Designing a nanobody against the RQC P-site tRNA stabilizing factor

The target is the RQC P-site tRNA stabilizing factor from the Terrabacteria group, or possibly one domain of it: MRLDRYLKVSRLIKRRSVAKEVADGGSIFVNGRVAKPSTEVKIGDELELKLGRNIIGVKVVLLLDHADVLQAEEMYEILYQESMTERRS

The starting binder is a nanobody of 119 residues: QVQLVESGGGLVQAGGSLRLSCAASGYDVSRATTGWYRQAPGKERELVAGIARQGGRLYYADSVKGRFTISRDNAKNTVYLQMNSLKPEDTAVYYCAAVFRDRGGENYWGQGTQVTVSS

Co-folded model of the target and the binder:
Amino acid sequence: MRLDRYLKVSRLIKRRSVAKEVADGGSIFVNGRVAKPSTEVKIGDELELKLGRNIIGVKVVLLLDHADVLQAEEMYEILYQESMTERRS
Amino acid sequence: QVQLVESGGGLVQAGGSLRLSCAASGYDVSRATTGWYRQAPGKERELVAGIARQGGRLYYADSVKGRFTISRDNAKNTVYLQMNSLKPEDTAVYYCAAVFRDRGGENYWGQGTQVTVSS
């Protein structure tokens, strides 16, 4: 599944254009490497999302073509979260 | 075997309150995302409130924010929907549903409970 599609369906990033823009900006890593919107996502992959002041690490556990809010919650497992009190440099 | 049984529906006057219960069996409610949906006559079923398996993250539809509260009691294996300040527009059949990743992310539904709010 394309990364941008996965991010949209899983609701990890809201709205379709935002997912593509964030991935192009080097804010998203798949298995430790900078990803593009077209990067393939598989079950078991680990994603790191740098969304403003938030960093979220997730494991891909389910791929759905369509999901409501509750189904989207089951597409990933949260591995870690960091907030605006920490900075990467 | 997964079962969800709703209870607590009924007739109530506008401004009143009801508490719906979703008793689960065959699994731990802490291991599944659970939601309350409702379907009014002539309308599609809509998600009203949800509680995520992970960290207990909560969701509410805009139409019920500040009036409805979802909660989970792991010891009783039950999910609740506290509905306050009820309006005639809240009249619907309310369904409890659980999402299981082991089953392809499909929803498992209870039988539904009728809530009727009279003016």

Numbering runs sequentially along each chain and follows no antibody scheme. Every structure and binding effect here is predicted rather than measured.

The site centres on an acidic target helix and the strand that follows. Binder T33, Y37, L47 and V99 gather around target L70, and binder R53, R57 and R101 form salt bridges with target E73 or E74. Each mutant is made from the template, meaning the best design so far, and compared with it. All changes are in the binder.

Problem: Would A32V give a better binder than the starting design?

Solution: No, an equivalent one is predicted, so the template stays. A32, in CDR1, only grazes target E74, and valine finds no lasting partner. A few contacts elsewhere lapse, including binder T33's backbone hydrogen bond to target E74, at no evident cost.

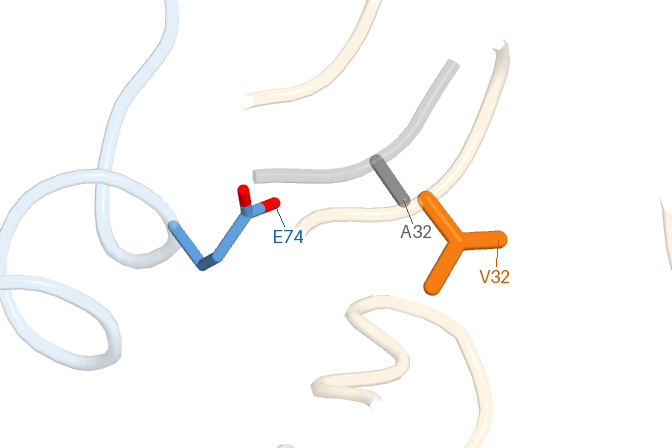
A32V beside target E74, with the old side chain gray, the new one orange and the target blue. The close-ups each come from a single predicted structure, whose polar contacts are dashed; a bond that most other predictions lack is treated as absent in the text.

Problem: How does the mutant with G55F and N107Y fare against the target?

Solution: It is predicted to fare better and becomes the template. In CDR2, F55 rests against target I78, where glycine had no stable contact. In CDR3, N107 only brushed target D68 and Q71, whereas tyrosine lies against both and hydrogen bonds to D68. Binder R101 shifts its salt bridge from target E74 to E77 and loses its bond to the target Y76 backbone. Either new ring may help by burying more surface.

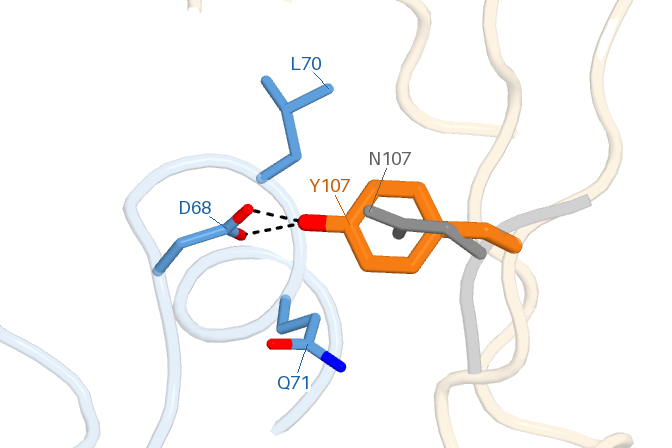
N107Y with target D68, L70 and Q71.

Problem: Could Y59F cost the binder some of its grip?

Solution: No, the modelled grip stays as before, and Y59 is kept. Either ring at this CDR2 position leans on target V69, and phenylalanine also reaches target E73. The hydroxyl appears dispensable.

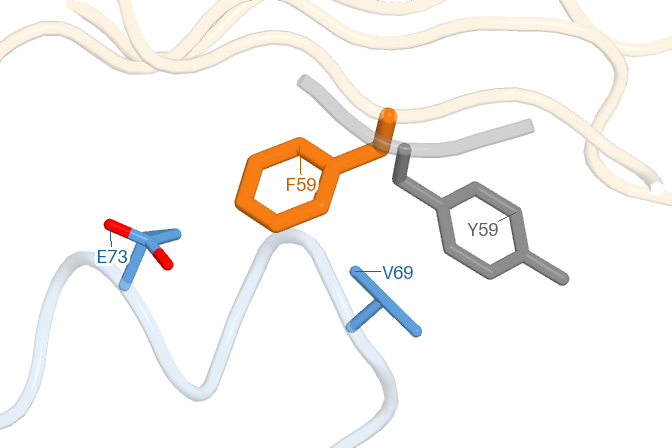
Y59F with target V69 and E73.

Problem: Is the effect of G35R with F100Q on affinity positive, negative or null?

Solution: Strongly negative, by prediction, and both are dropped. G35, in CDR1, sits just within reach of target L70, while F100, in CDR3, has no regular target contact. The mutant cannot be placed reliably on the target, so its contacts are unknown. Arginine may crowd the space around target L70, or losing phenylalanine may unsettle CDR3.

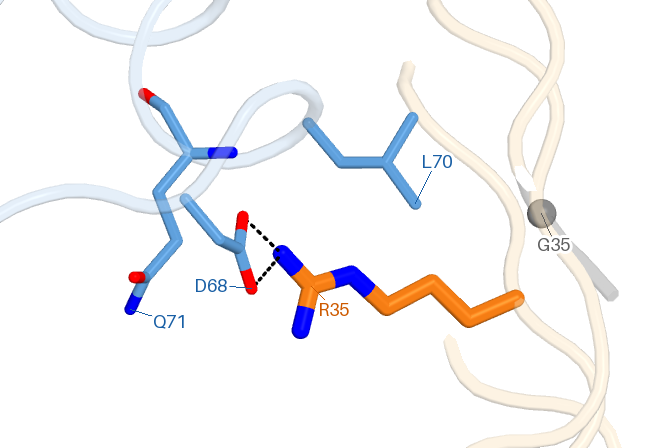
G35R with target D68, L70 and Q71.

Problem: Are Q54L and Y107Q likely to reinforce the interaction?

Solution: No, they are expected to undermine it, and the template stands. Q54, in CDR2, hydrogen bonds to the backbone of target Y76 and I78. Leucine's side chain cannot do so and loses contact, while binder F55 comes off target I78. Q107 keeps the hydrogen bond to target D68 but no longer packs against it. Losing hold of the strand is a plausible cause, though neither change is tested alone.

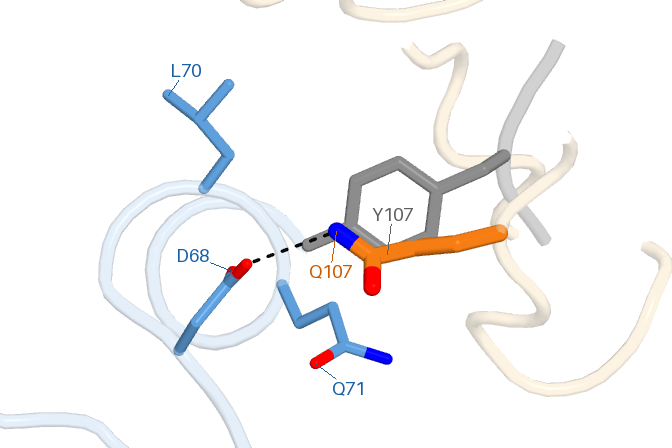
Y107Q with target D68, L70 and Q71.

Problem: Would ordering A32Y give you a better binder?

Solution: No, the prediction is an equivalent binder, so alanine stays. Tyrosine, like alanine, scarcely reaches target E74. Elsewhere, binder Y59 gains contacts with target L70 and E73, and binder R101 loses its salt bridge to target E77.

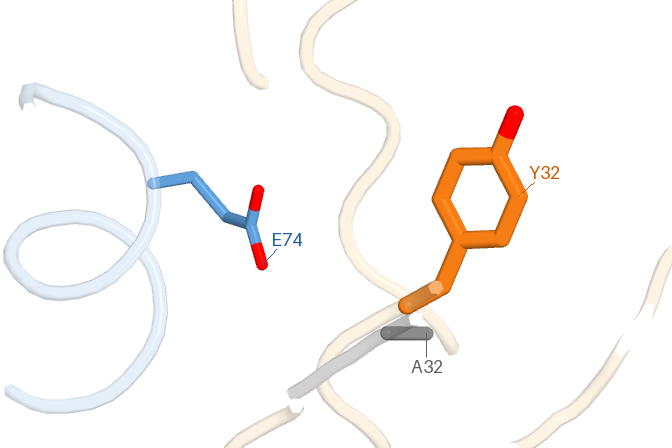
A32Y beside target E74.

Problem: How does Y59S fare compared with the template?

Solution: About equally in the model, and it is not carried forward. Serine gives up most of the contact with target V69, which suggests that this packing contributes little.

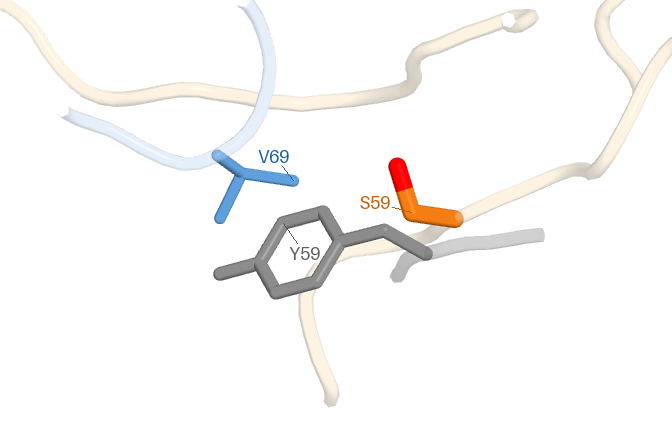
Y59S beside target V69.

Problem: Could R101N loosen the binder's grip?

Solution: No, the predicted grip tightens, and N101 joins the template. Both residues at this CDR3 position lie against target V61 and E74. Asparagine trades the salt bridge with target E77 for a hydrogen bond to E74. A short, neutral side chain may win even on this acidic surface because it has less flexibility to lose on binding.

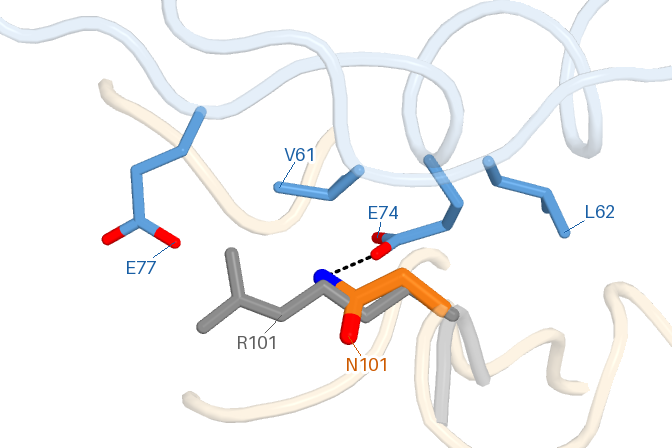
R101N with target V61, L62, E74 and E77.

Problem: Do L58T and Y107K have a positive, negative or null effect on affinity?

Solution: The computed effect is positive, and both enter the template. Lysine turns the hydrogen bond with target D68 into a salt bridge and still lies along target Q71. Binder R53 also gains packing against target E74. Position 58, in CDR2, has no persistent target contact before or after, so the charge pair is the likelier explanation, though an indirect effect of threonine remains possible.

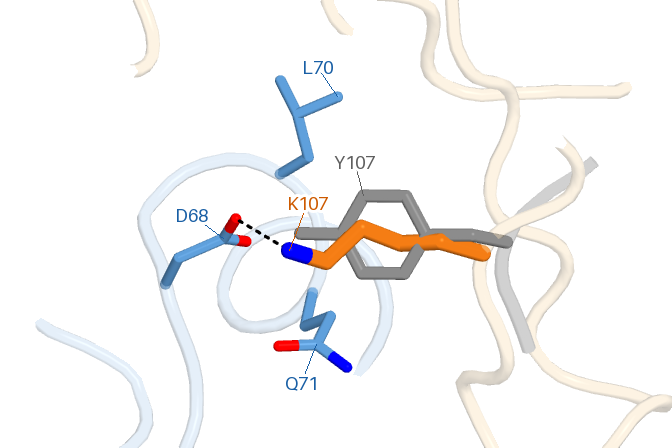
Y107K with target D68, L70 and Q71.

Problem: Is the interaction likely to be reinforced by A52R with V99P?

Solution: No, it is predicted to be badly undermined, and neither is kept. R52, in CDR2, adds a salt bridge and a hydrogen bond to alanine's simple contact with target E73. But V99, in CDR3, nestles among target L70, Q71 and E74, which proline hardly reaches, and binder T33 and R53 lose contacts with E74. New polar bonds apparently cannot make up for a disturbed centre.

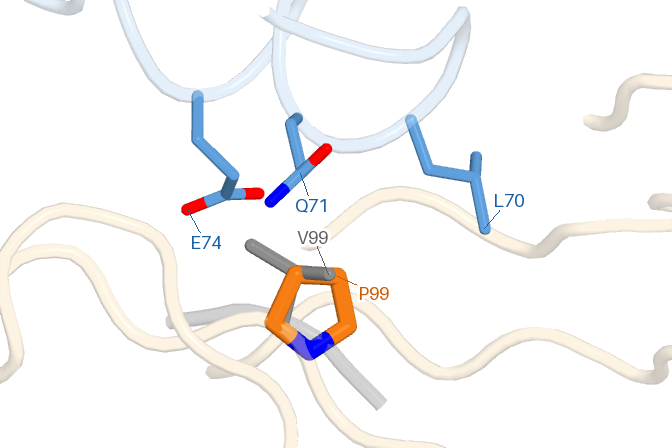
V99P with target L70, Q71 and E74.

Problem: Would R53Y with R57S make a better binder?

Solution: No, a worse one is predicted, so both CDR2 arginines stay. Y53 still touches target E74 and hydrogen bonds to the target Y76 backbone, but forfeits salt bridges to E74 and E77. S57 loses the bridge to target E73. Removing two positive charges from this acidic patch probably outweighs the gains, which include new contacts from binder N101.

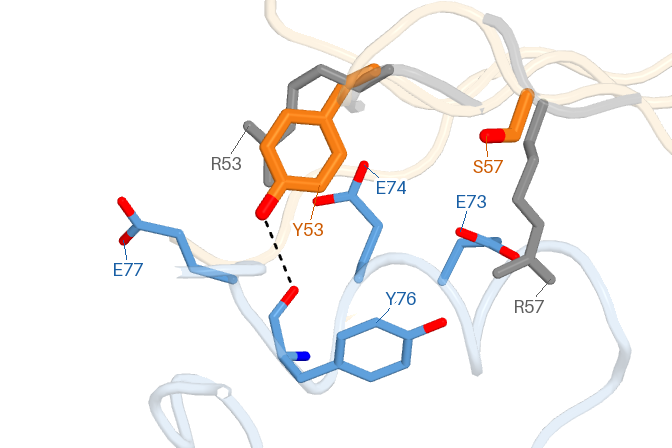
R53Y and R57S with target E73, E74, Y76 and E77.

Problem: How does the mutant carrying R57Y and V99S fare?

Solution: Far worse in the prediction, and it is set aside. Y57 exchanges the salt bridge with target E73 for contacts with target I78 and Q81. S99 keeps target L70 but lets go of Q71 and E74, and binder L47 comes off L70. Small, polar serine may fill the central space poorly, though the lost charge could matter too.

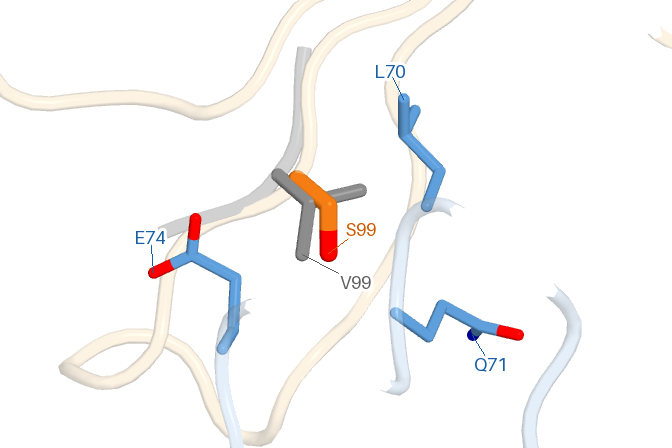
V99S with target L70, Q71 and E74.

Problem: Could F55L with N101R cost the binder some grip?

Solution: Yes, the modelled grip loosens, and the template is unchanged. Leucine only skims target I78, where the ring sat firmly. R101 regains the salt bridge to target E77 but lacks asparagine's contacts with E74. This agrees with the earlier gain from R101N and leaves the share of F55L uncertain.

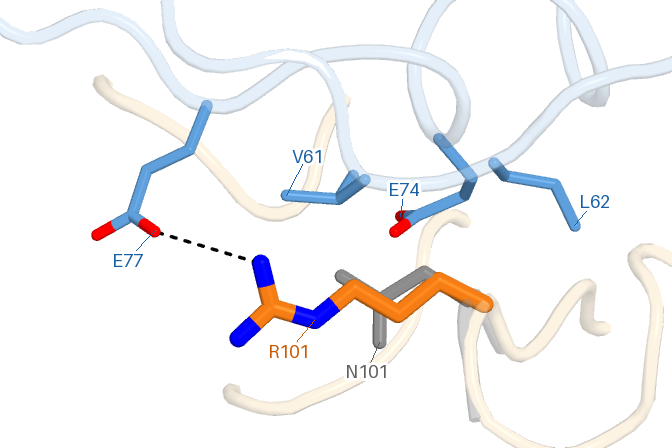
N101R with target V61, L62, E74 and E77.

Problem: Is the effect of G105L on affinity positive, negative or null?

Solution: The predicted effect is strongly negative, so glycine stays. Leucine keeps this CDR3 position's backbone hydrogen bond to target Q71 and adds packing against target L62, L64, Q71 and E74. However, binder T33 loses its backbone bond to target E74, and both T33 and binder R53 stop packing there. The added bulk may shift the binder, or the loop may need glycine's flexibility.

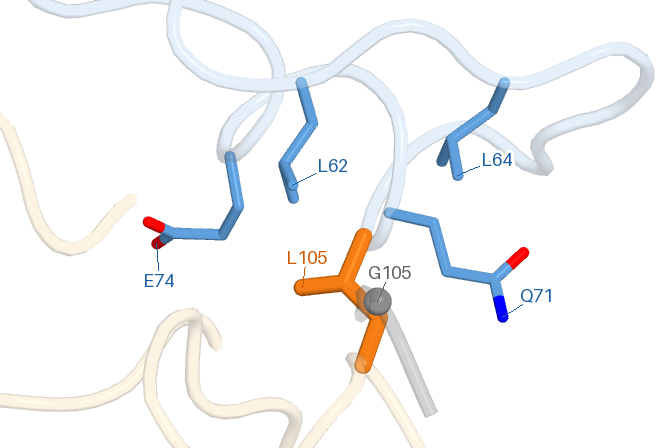
G105L with target L62, L64, Q71 and E74.

Problem: Are G50Q and R57L likely to strengthen the interaction?

Solution: No, they are expected to weaken it greatly, and both are discarded. G50, in CDR2, lightly touches target L70. Glutamine presses against target V69 and L70 and bonds to the L70 backbone, while binder L47 loses its contact there. L57 gives up the salt bridge to target E73 and gains nothing. Crowding, lost charge or both may be responsible.

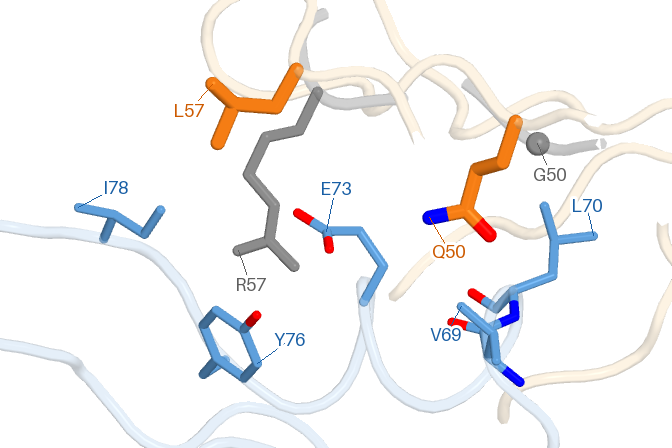
G50Q and R57L with target V69, L70, E73, Y76 and I78.

Problem: Would ordering A32F improve on the template?

Solution: No, it gives a worse binder by prediction, and A32 remains. Phenylalanine stays at the fringe of target E74, as alanine does, while binder R53 and N101 gain contacts. The contacts do not explain the decline, and valine and tyrosine were tolerated on earlier templates.

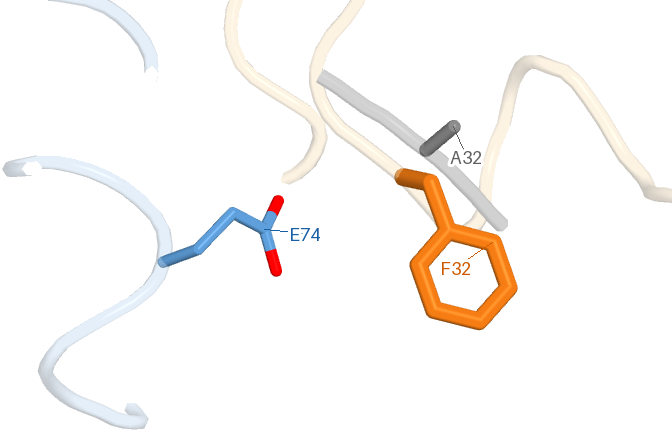
A32F beside target E74.

Problem: How does F55Y with Y59R fare against the target?

Solution: It is computed to fare worse, and neither is adopted. Y55 sits against target I78 as phenylalanine does, and R59 keeps target V69 while adding a salt bridge to E73. These contacts offer no clear cause, though drawing polar groups out of water may carry a cost.

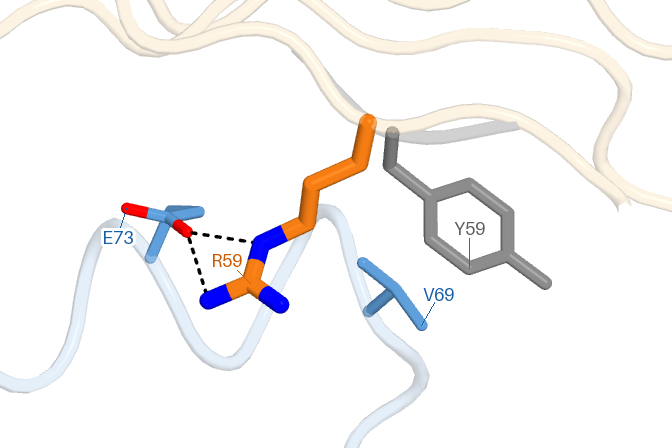
Y59R with target V69 and E73.

The best design carries G55F, L58T, R101N and N107K: QVQLVESGGGLVQAGGSLRLSCAASGYDVSRATTGWYRQAPGKERELVAGIARQFGRTYYADSVKGRFTISRDNAKNTVYLQMNSLKPEDTAVYYCAAVFNDRGGEKYWGQGTQVTVSS

It is predicted to bind far better than the starting design, with moderate confidence in the modelled interface.

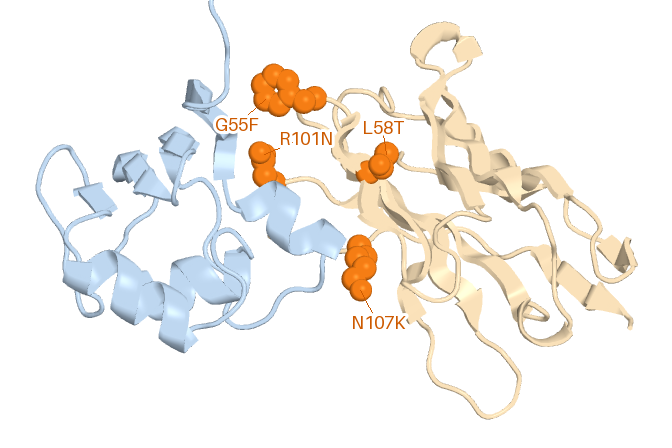
The final complex, with the target pale blue, the binder pale orange and side chains that differ from the start as orange spheres.

The predictions favor a snug centre around target L70 and E74, formed by binder T33, Y37, L47 and V99. Around it they favor positive side chains facing the target's acids: binder R53 for E74 and E77, R57 for E73, and K107 for D68. Binder position 101 does better with short, hydrogen-bonding asparagine than with arginine. Along the target strand, they favor binder Q54 bonding to the backbone and F55 lying against target I78.

They disfavor bulk at binder G105 and, on the evidence of paired changes only, enlarging G35 or G50 or replacing Q54, R57 or V99. Binder positions 32 and 59 tolerate some changes but show no gain. Above all, the predictions favor protecting the existing fit around the target helix over adding contacts at its expense.